# Side-chain substitutions in a minibinder against a copper-binding protein

The target is a copper-binding protein from Alphaproteobacteria.

Target sequence: MTSLTRRLFLSLAASLVPASAVAHHGWGGYDTSKSFTVTGKILKSTFENPHCQIEMEIGGKHWHFVLAPPLRMQARGATRELISPGKTCTVFGYPHSSKPDEARIEYIVLDGKRIELR

Starting binder sequence: MEFKSIDDVIAYVKKFVEENPEEVKKNKKKAAKKIAKKLKDENEENLDSLIEIIAEYQSIDEDEEYVKDMIKEIKADPEKSFETFIMSLLQ

Backbone model:
């Protein structure tokens, strides 16, 4: 039975980023009283479940911004290309209540267009 | 085919990869498009149920309004939505 744990599912699961590695709560883990808006260059991005993410450096601080899932990003026009490294964006969101370098984004401005992620 | 949970959808994608490993390896985007078309075409009579399964998976820990909006977004173009979802699984 232990040999079945090495079956094809394990190798495919390794190529599918596990949701638990980027597990996300709803909006309750973020402090909506401390909203902010920043503009900057995207240093790194992932277009993956459960949420797309971007990283930006703002005032010497390295931020991790939690976006929407790929389906919502695509449906609302926030494509993989528009959040690729090197692109500039503006984000509005809320910092995580306990993680000082994480925020969840309510809207993103890409190529001059405001795209709601909520 | 009847999809009862997101695990069934993931298994469907995994089966395609298992049967067509070189095709997927060569061009993941083209493979995702092919799988999405097959998924939609083979499940037209159960399309709403399939959409709900995917929408709920994409909306873990979100409120009911978020899930409802996700369902509407997928229904607007199911094949493209399935392609996007499958592409994110193949990474």
């Amino acid at each position: 039975m232990t040999s079945l744990t090495r079956r094809l599912f394990l190798s495919l699961a390794a190529s599918l980023v596990p949701a638990s590695a980027v597990a996300h709560h709803g909006w309750g883990g973020y402090d909506t009283s401390k909203s902010f808006t920043v503009t900057g260059k995207i240093l790194k991005s992932t277009f993956e479940n459960p949420h797309c993410q971007i990283e930006m450096e703002i005032g010497g601080k390295h931020w991790h911004f939690v976006l929407a899932p790929p389906l919502r990003m695509q449906a609302r026009g926030a494509t993989r290309e528009l959040i690729s490294p090197g692109k500039t964006c503006t984000v509005f969101g809320y910092p995580h209540s306990s993680k000082p370098d994480e925020a969840r984004i309510e809207y993103i401005v890409l190529d001059g267009k405001r795209i709601e992620l909520r | 085919m009847e999809f009862k949970s997101i695990d069934d959808v993931i298994a469907y994608v995994k089966k395609f990869v298992e049967e067509n490993p070189e095709e997927v390896k060569k061009n993941k985007k083209k493979a995702a498009k092919k799988i999405a078309k097959k998924l939609k075409d083979e499940n037209e009579e159960n399309l709403d149920s399939l959409i709900e399964i995917i929408a709920e998976y994409q909306s873990i820990d979100e409120d009911e309004e978020y899930v409802k909006d996700m369902i509407k977004e997928i229904k607007a173009d199911p094949e493209k939505s399935f392609e996007t979802f499958i592409m994110s699984l193949l990474q």

All structures and binding outcomes here are model predictions, and experiments might show something different.

## Asp69 to Asn

The first mutant changes the binder's Asp69 to Asn, which is predicted to hurt binding. Asp69, in helix 5, only grazes the target's Arg72 and Arg76, yet the mutant cannot be placed reliably on the target. Asn keeps the shape but loses the charge, which suggests that attraction to the arginines matters even without close contact. The starting design remains the incumbent.

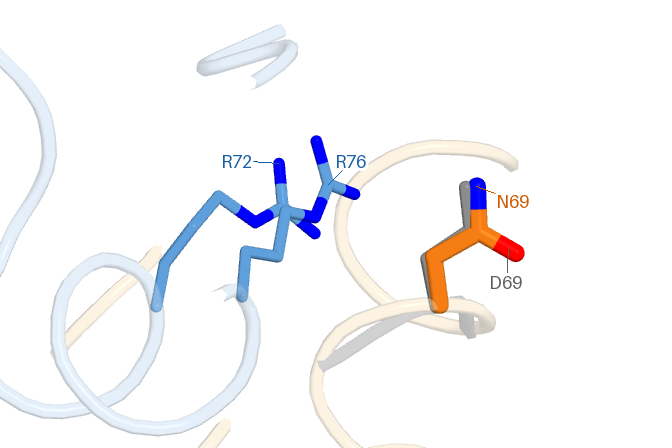
Asp69 to Asn beside Arg72 and Arg76, with the old side chain gray, the new one orange and target residues blue. Each close-up shows one of several predicted models, with close polar atoms joined by dashes; the text counts only contacts that most of the models share.

## Glu73 to Asp

For Glu73 to Asp, the forecast is much better binding. Both acids, on binder helix 5, form salt bridges with the target's Arg72 and Arg76 and rest against its Ala75, but Asp also packs against Arg76. The pose shifts, costing contacts between binder Met70 and target Leu71 and between binder Gln91 and target Glu48. Being one methylene shorter, Asp may hold the helix closer to the arginines. This mutant becomes the incumbent.

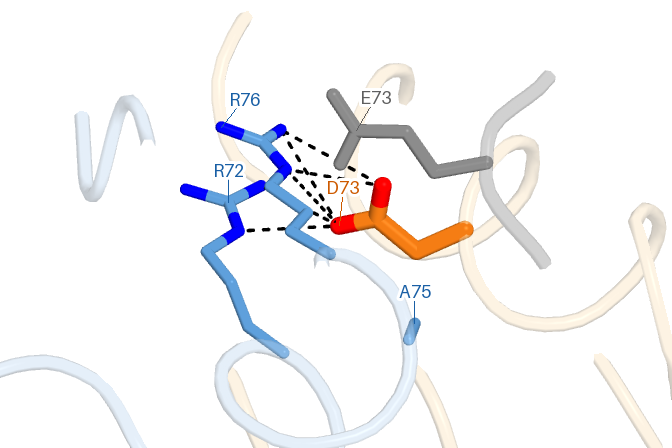
Glu73 to Asp, with target Arg72, Ala75 and Arg76.

## Gln58 to Phe and Thr84 to Phe

If the binder takes on Gln58 to Phe and Thr84 to Phe, its engagement will likely be severely impaired. In helix 4, Gln58 hydrogen-bonds to the target's Asn49 and touches Leu71; Phe lies against both and Pro69, but cannot make the bond. In helix 6, position 84 trades target Pro70 for Phe47 and Gln74 as the pose moves. The rings may be too bulky, though neither can be blamed alone. Both are dropped.

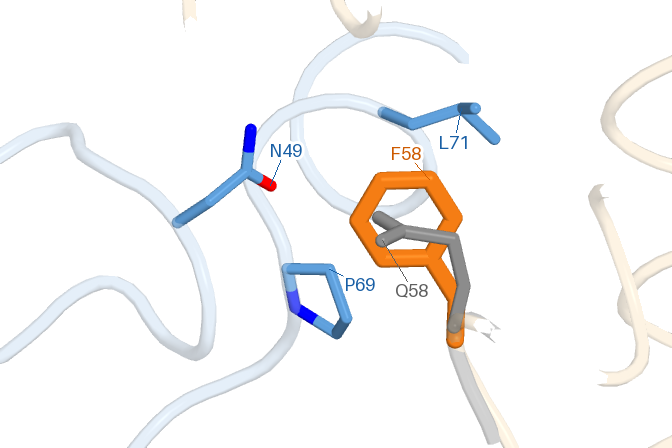
Gln58 to Phe near target Asn49, Pro69 and Leu71, with the old binder laid onto the new pose.

## Glu62 to Asn

Glu62 to Asn is expected to make the binder hold the target far less well. Glu62 extends from a binder loop to form a salt bridge with Arg104, on a target strand. Asn is shorter and neutral, and the mutant has no dependable pose, so this ion pair is probably an anchor. Glu62 stays.

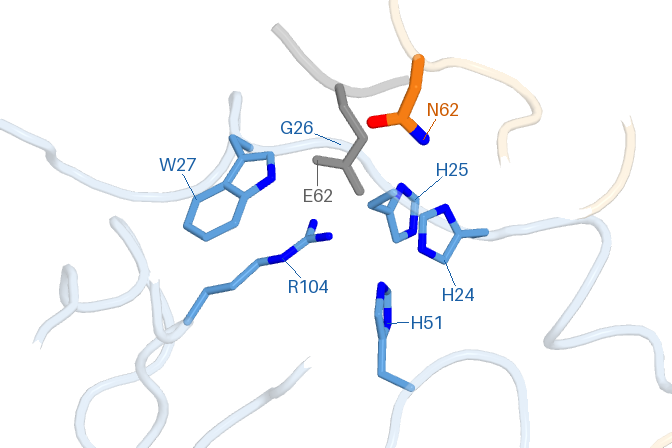
Glu62 to Asn, with target His24, His25, Gly26, Trp27, His51 and Arg104.

## Ile60 to Arg

The computed outcome of Ile60 to Arg is essentially no change. Ile60, in the same binder loop, just brushes the target's Leu16, while Arg finds no lasting partner. Although the pose shifts, this position appears to contribute little. The incumbent stands.

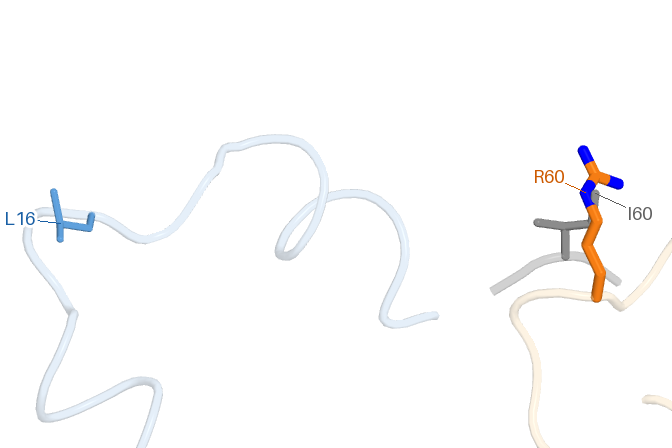
Ile60 to Arg beside target Leu16.

## Ile74 to Leu

The predicted verdict on Ile74 to Leu is strongly detrimental. Either isomer, in binder helix 5, packs against the target's Leu71, and the mutant even adds contacts from binder Met70 to target Pro69 and binder Phe85 to target Leu71. The contacts do not explain the loss, though the β-branched shape of Ile may fit better here. Ile74 is retained.

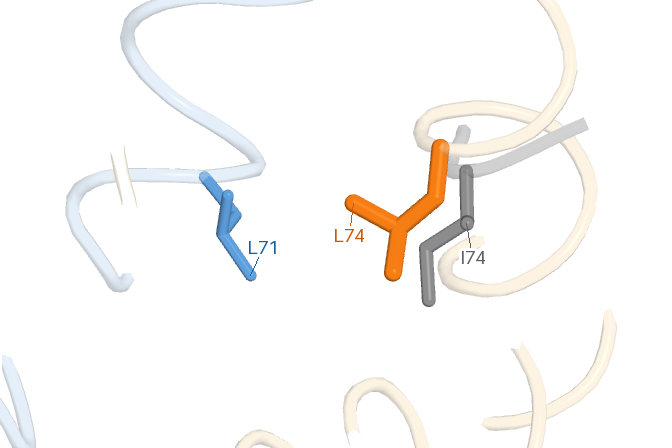
Ile74 to Leu beside target Leu71.

## Ile54 to Phe and Ile74 to Leu

Pairing Ile54 to Phe with Ile74 to Leu is predicted to weaken binding. Ile54, in binder helix 4, scarcely reaches the target's Leu71, whereas Phe packs against it alongside Leu74. In the shifted pose, binder Gln58 and Met70 gain contact with target Pro69, and Gln58 hydrogen-bonds to the Leu71 backbone. The loss is smaller than with Leu74 alone, suggesting that better reach from position 54 partly compensates. Neither substitution is kept.

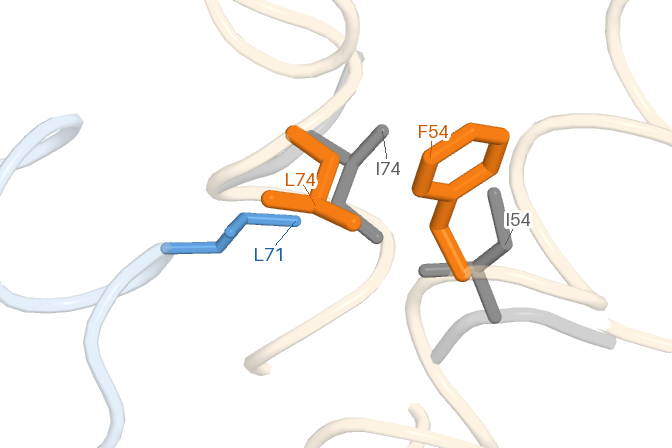
Ile74 to Leu and Ile54 to Phe, with target Leu71.

## Glu62 to Gly

Glu62 to Gly likely means much worse binding. Removing the side chain abolishes the salt bridge to the target's Arg104, and the complex becomes uncertain. Gly may also loosen the binder loop, but the similar result with Asn points to the missing carboxylate as the common cause. The incumbent is unchanged.

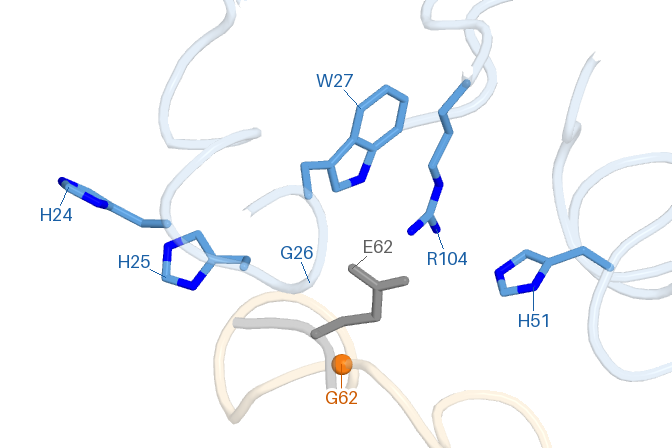
Glu62 to Gly, with target His24, His25, Gly26, Trp27, His51 and Arg104.

## Tyr57 to Thr

With Tyr57 to Thr, the binder's engagement will likely be enhanced. The ring, on helix 4, lies against the target's Leu12 and Leu16, while the smaller Thr holds no persistent contact. Binder Gln58 also loses its hydrogen bond to target Asn49. These losses do not account for the gain, but they imply that packing against the two leucines is dispensable. Thr57 is carried forward.

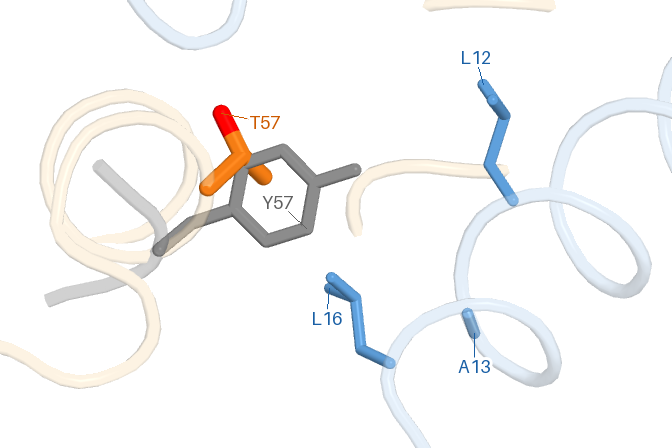
Tyr57 to Thr, with target Leu12, Ala13 and Leu16.

## Asp61 to Met

Asp61 to Met is modelled as making the binder far worse at binding. Asp61 forms a backbone-to-backbone hydrogen bond with the target's Gly26, and with Met no convincing pose emerges. Met has the same backbone groups, so the effect is probably indirect: the short, polar Asp may help shape the binder loop for that bond. Asp61 stays.

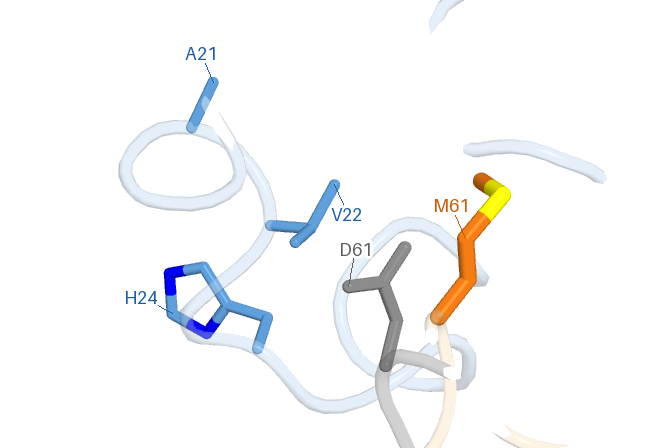
Asp61 to Met, with target Ala21, Val22 and His24.

## Ile6 to Val

For Ile6 to Val, the expected outcome is little or no change. Ile6, in binder helix 1, has no regular target partner. Val touches the target's Leu12, and binder Asp61 gains a hydrogen bond to target His25. New contacts evidently need not bring a predicted benefit, and Ile6 is retained.

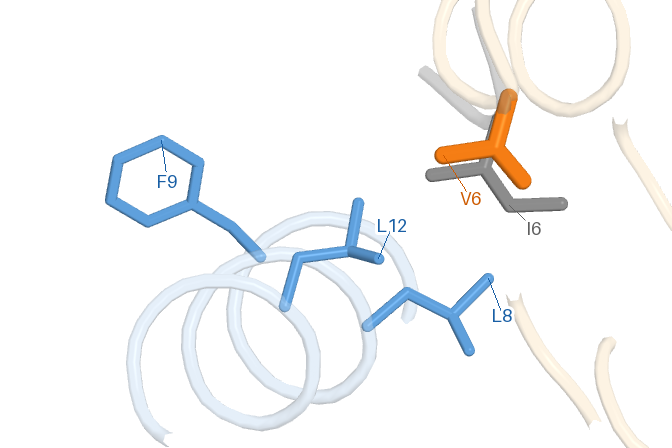
Ile6 to Val, with target Leu8, Phe9 and Leu12.

## Asp73 to Glu

The computed verdict on Asp73 to Glu is highly detrimental. This reversion keeps the salt bridges to the target's Arg72 and Arg76 and the contact with Ala75, but the pose shifts and the packing against Arg76 disappears. Since the charge is identical, comparisons in both directions point to side-chain length. Asp73 remains.

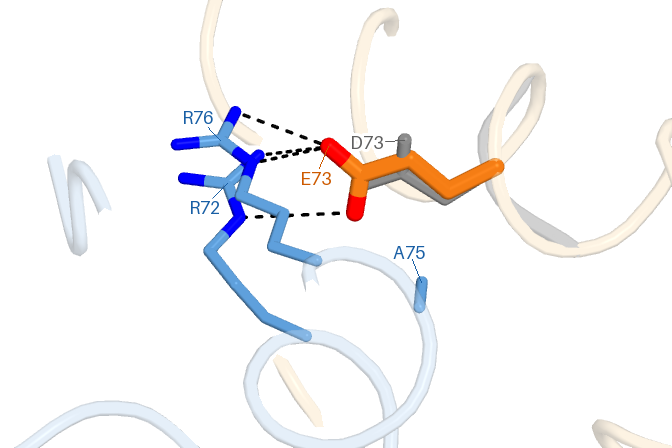
Asp73 to Glu near target Arg72, Ala75 and Arg76, with the old binder laid onto the new pose.

## Gln58 to Ser and Ser88 to Thr

Together, Gln58 to Ser and Ser88 to Thr are predicted to help binding. Gln58 packs against the target's Leu71, whereas Ser only skims Pro69 and Leu71. In binder helix 6, Thr88 preserves the hydrogen bond to target Asn49 and adds packing on Pro70, plausibly through its extra methyl group. Binder Thr84 and Phe85 also gain contact with Leu71. Ser58 may make room for this helix, but the two contributions cannot be separated. Both enter the incumbent.

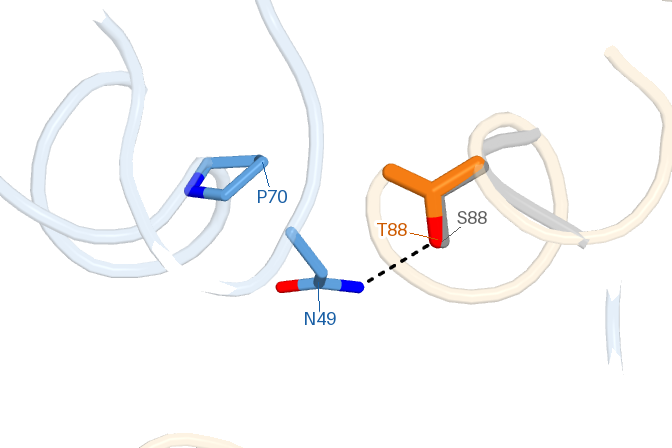
Ser88 to Thr near target Asn49 and Pro70, with the old binder laid onto the new pose.

## Val13 to Ile and Lys28 to Trp

Combining Val13 to Ile with Lys28 to Trp likely gives worse binding. Neither position, in binder helices 1 and 3 respectively, touches the target consistently before or after. Binder Gln91 gains a hydrogen bond to the backbone of target Phe47, so the contacts leave the loss unexplained. The pair is discarded.

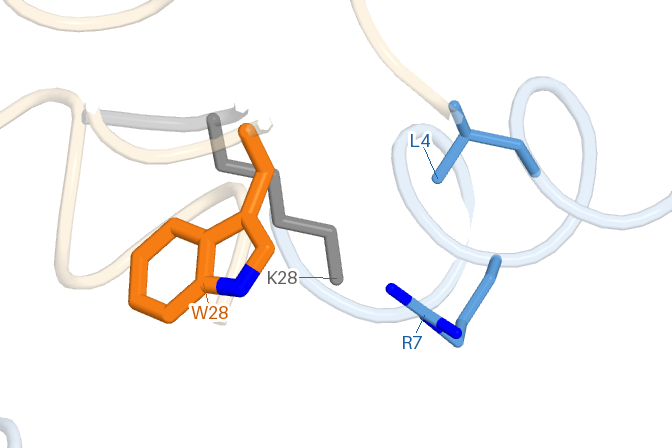
Lys28 to Trp, with target Leu4 and Arg7.

## Asp77 to Asn

If the binder takes on Asp77 to Asn, its engagement will likely be preserved. This loop position has no stable target contact in either form. The same exchange was costly at binder position 69, suggesting that negative charge matters mainly near the target's arginines. The incumbent keeps Asp77.

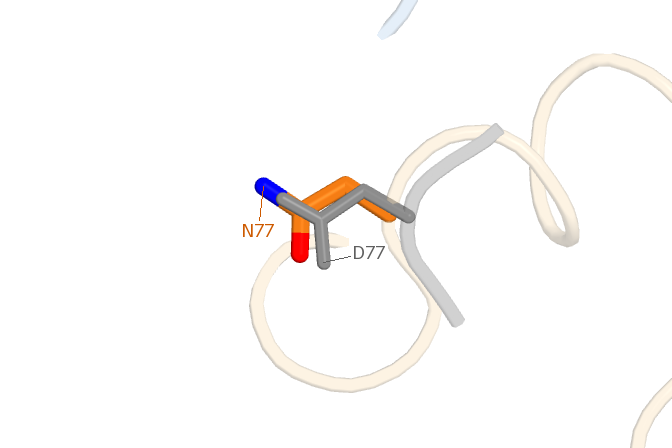
Asp77 to Asn, with no target residue close enough to be drawn.

## Ile54 to Leu and Thr57 to Tyr

Ile54 to Leu with Thr57 to Tyr is expected to make the binder hold the target better. Leu54 packs against the target's Leu71, which Ile hardly reaches. Thr57 only grazes target Leu16, while the restored Tyr now lies against Asn49. Binder Gln91 gains a hydrogen bond to the target's Phe47 backbone, although binder Phe85 leaves Leu71 and Thr88 loses its bond to Asn49.

Leu54 echoes the packing seen with Phe54, and the new partner for Tyr57 suggests that its value depends on its neighbours. Neither substitution can take sole credit, and both are kept.

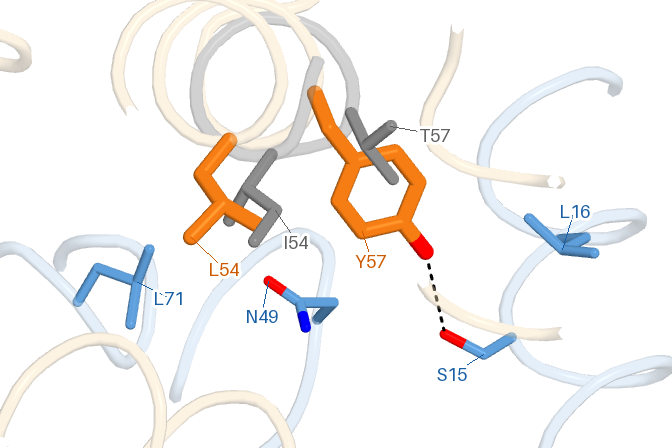
Thr57 to Tyr and Ile54 to Leu, with target Ser15, Leu16, Asn49 and Leu71.

## The resulting design

This last mutant is the best overall, with a confidently modelled interface and far better predicted binding than the start. It differs from the starting binder by Leu54, Ser58, Asp73 and Thr88.

Final binder sequence: MEFKSIDDVIAYVKKFVEENPEEVKKNKKKAAKKIAKKLKDENEENLDSLIEILAEYSSIDEDEEYVKDMIKDIKADPEKSFETFIMTLLQ

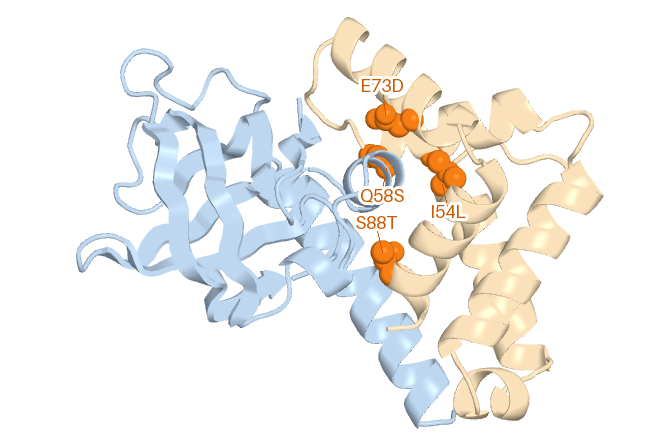
The final complex, with the target pale blue, the binder pale orange and side chains that differ from the start as orange spheres.

## What the target wants from a binder

The predictions favor acids facing the target's arginines. Binder Asp73 pairs with Arg72 and Arg76 and clearly outperforms Glu, while Asp69 supplies nearby charge. Binder Glu62 pairs with Arg104, and Asp61 holds the backbone of target Gly26.

They also favor well-fitted packing around the target's Pro69, Pro70 and Leu71. Binder Leu54 and Ile74 meet Leu71, Ser58 and Met70 meet Pro69, and Thr84 and Thr88 meet Pro70, with Tyr57 against target Asn49. Leu54 with Tyr57, and Ser58 with Thr88, are supported only as pairs. Binder Tyr66, Lys80 and Gln91 also touch the target but were never varied.

The changes to avoid, by these predictions, are removing the acid at binder position 61, 62 or 69, lengthening it at 73, replacing Ile74 with Leu, and placing Phe at both 58 and 84. Ile13 with Trp28 is also disfavored, while the substitutions tried at 6, 60 and 77 make little difference.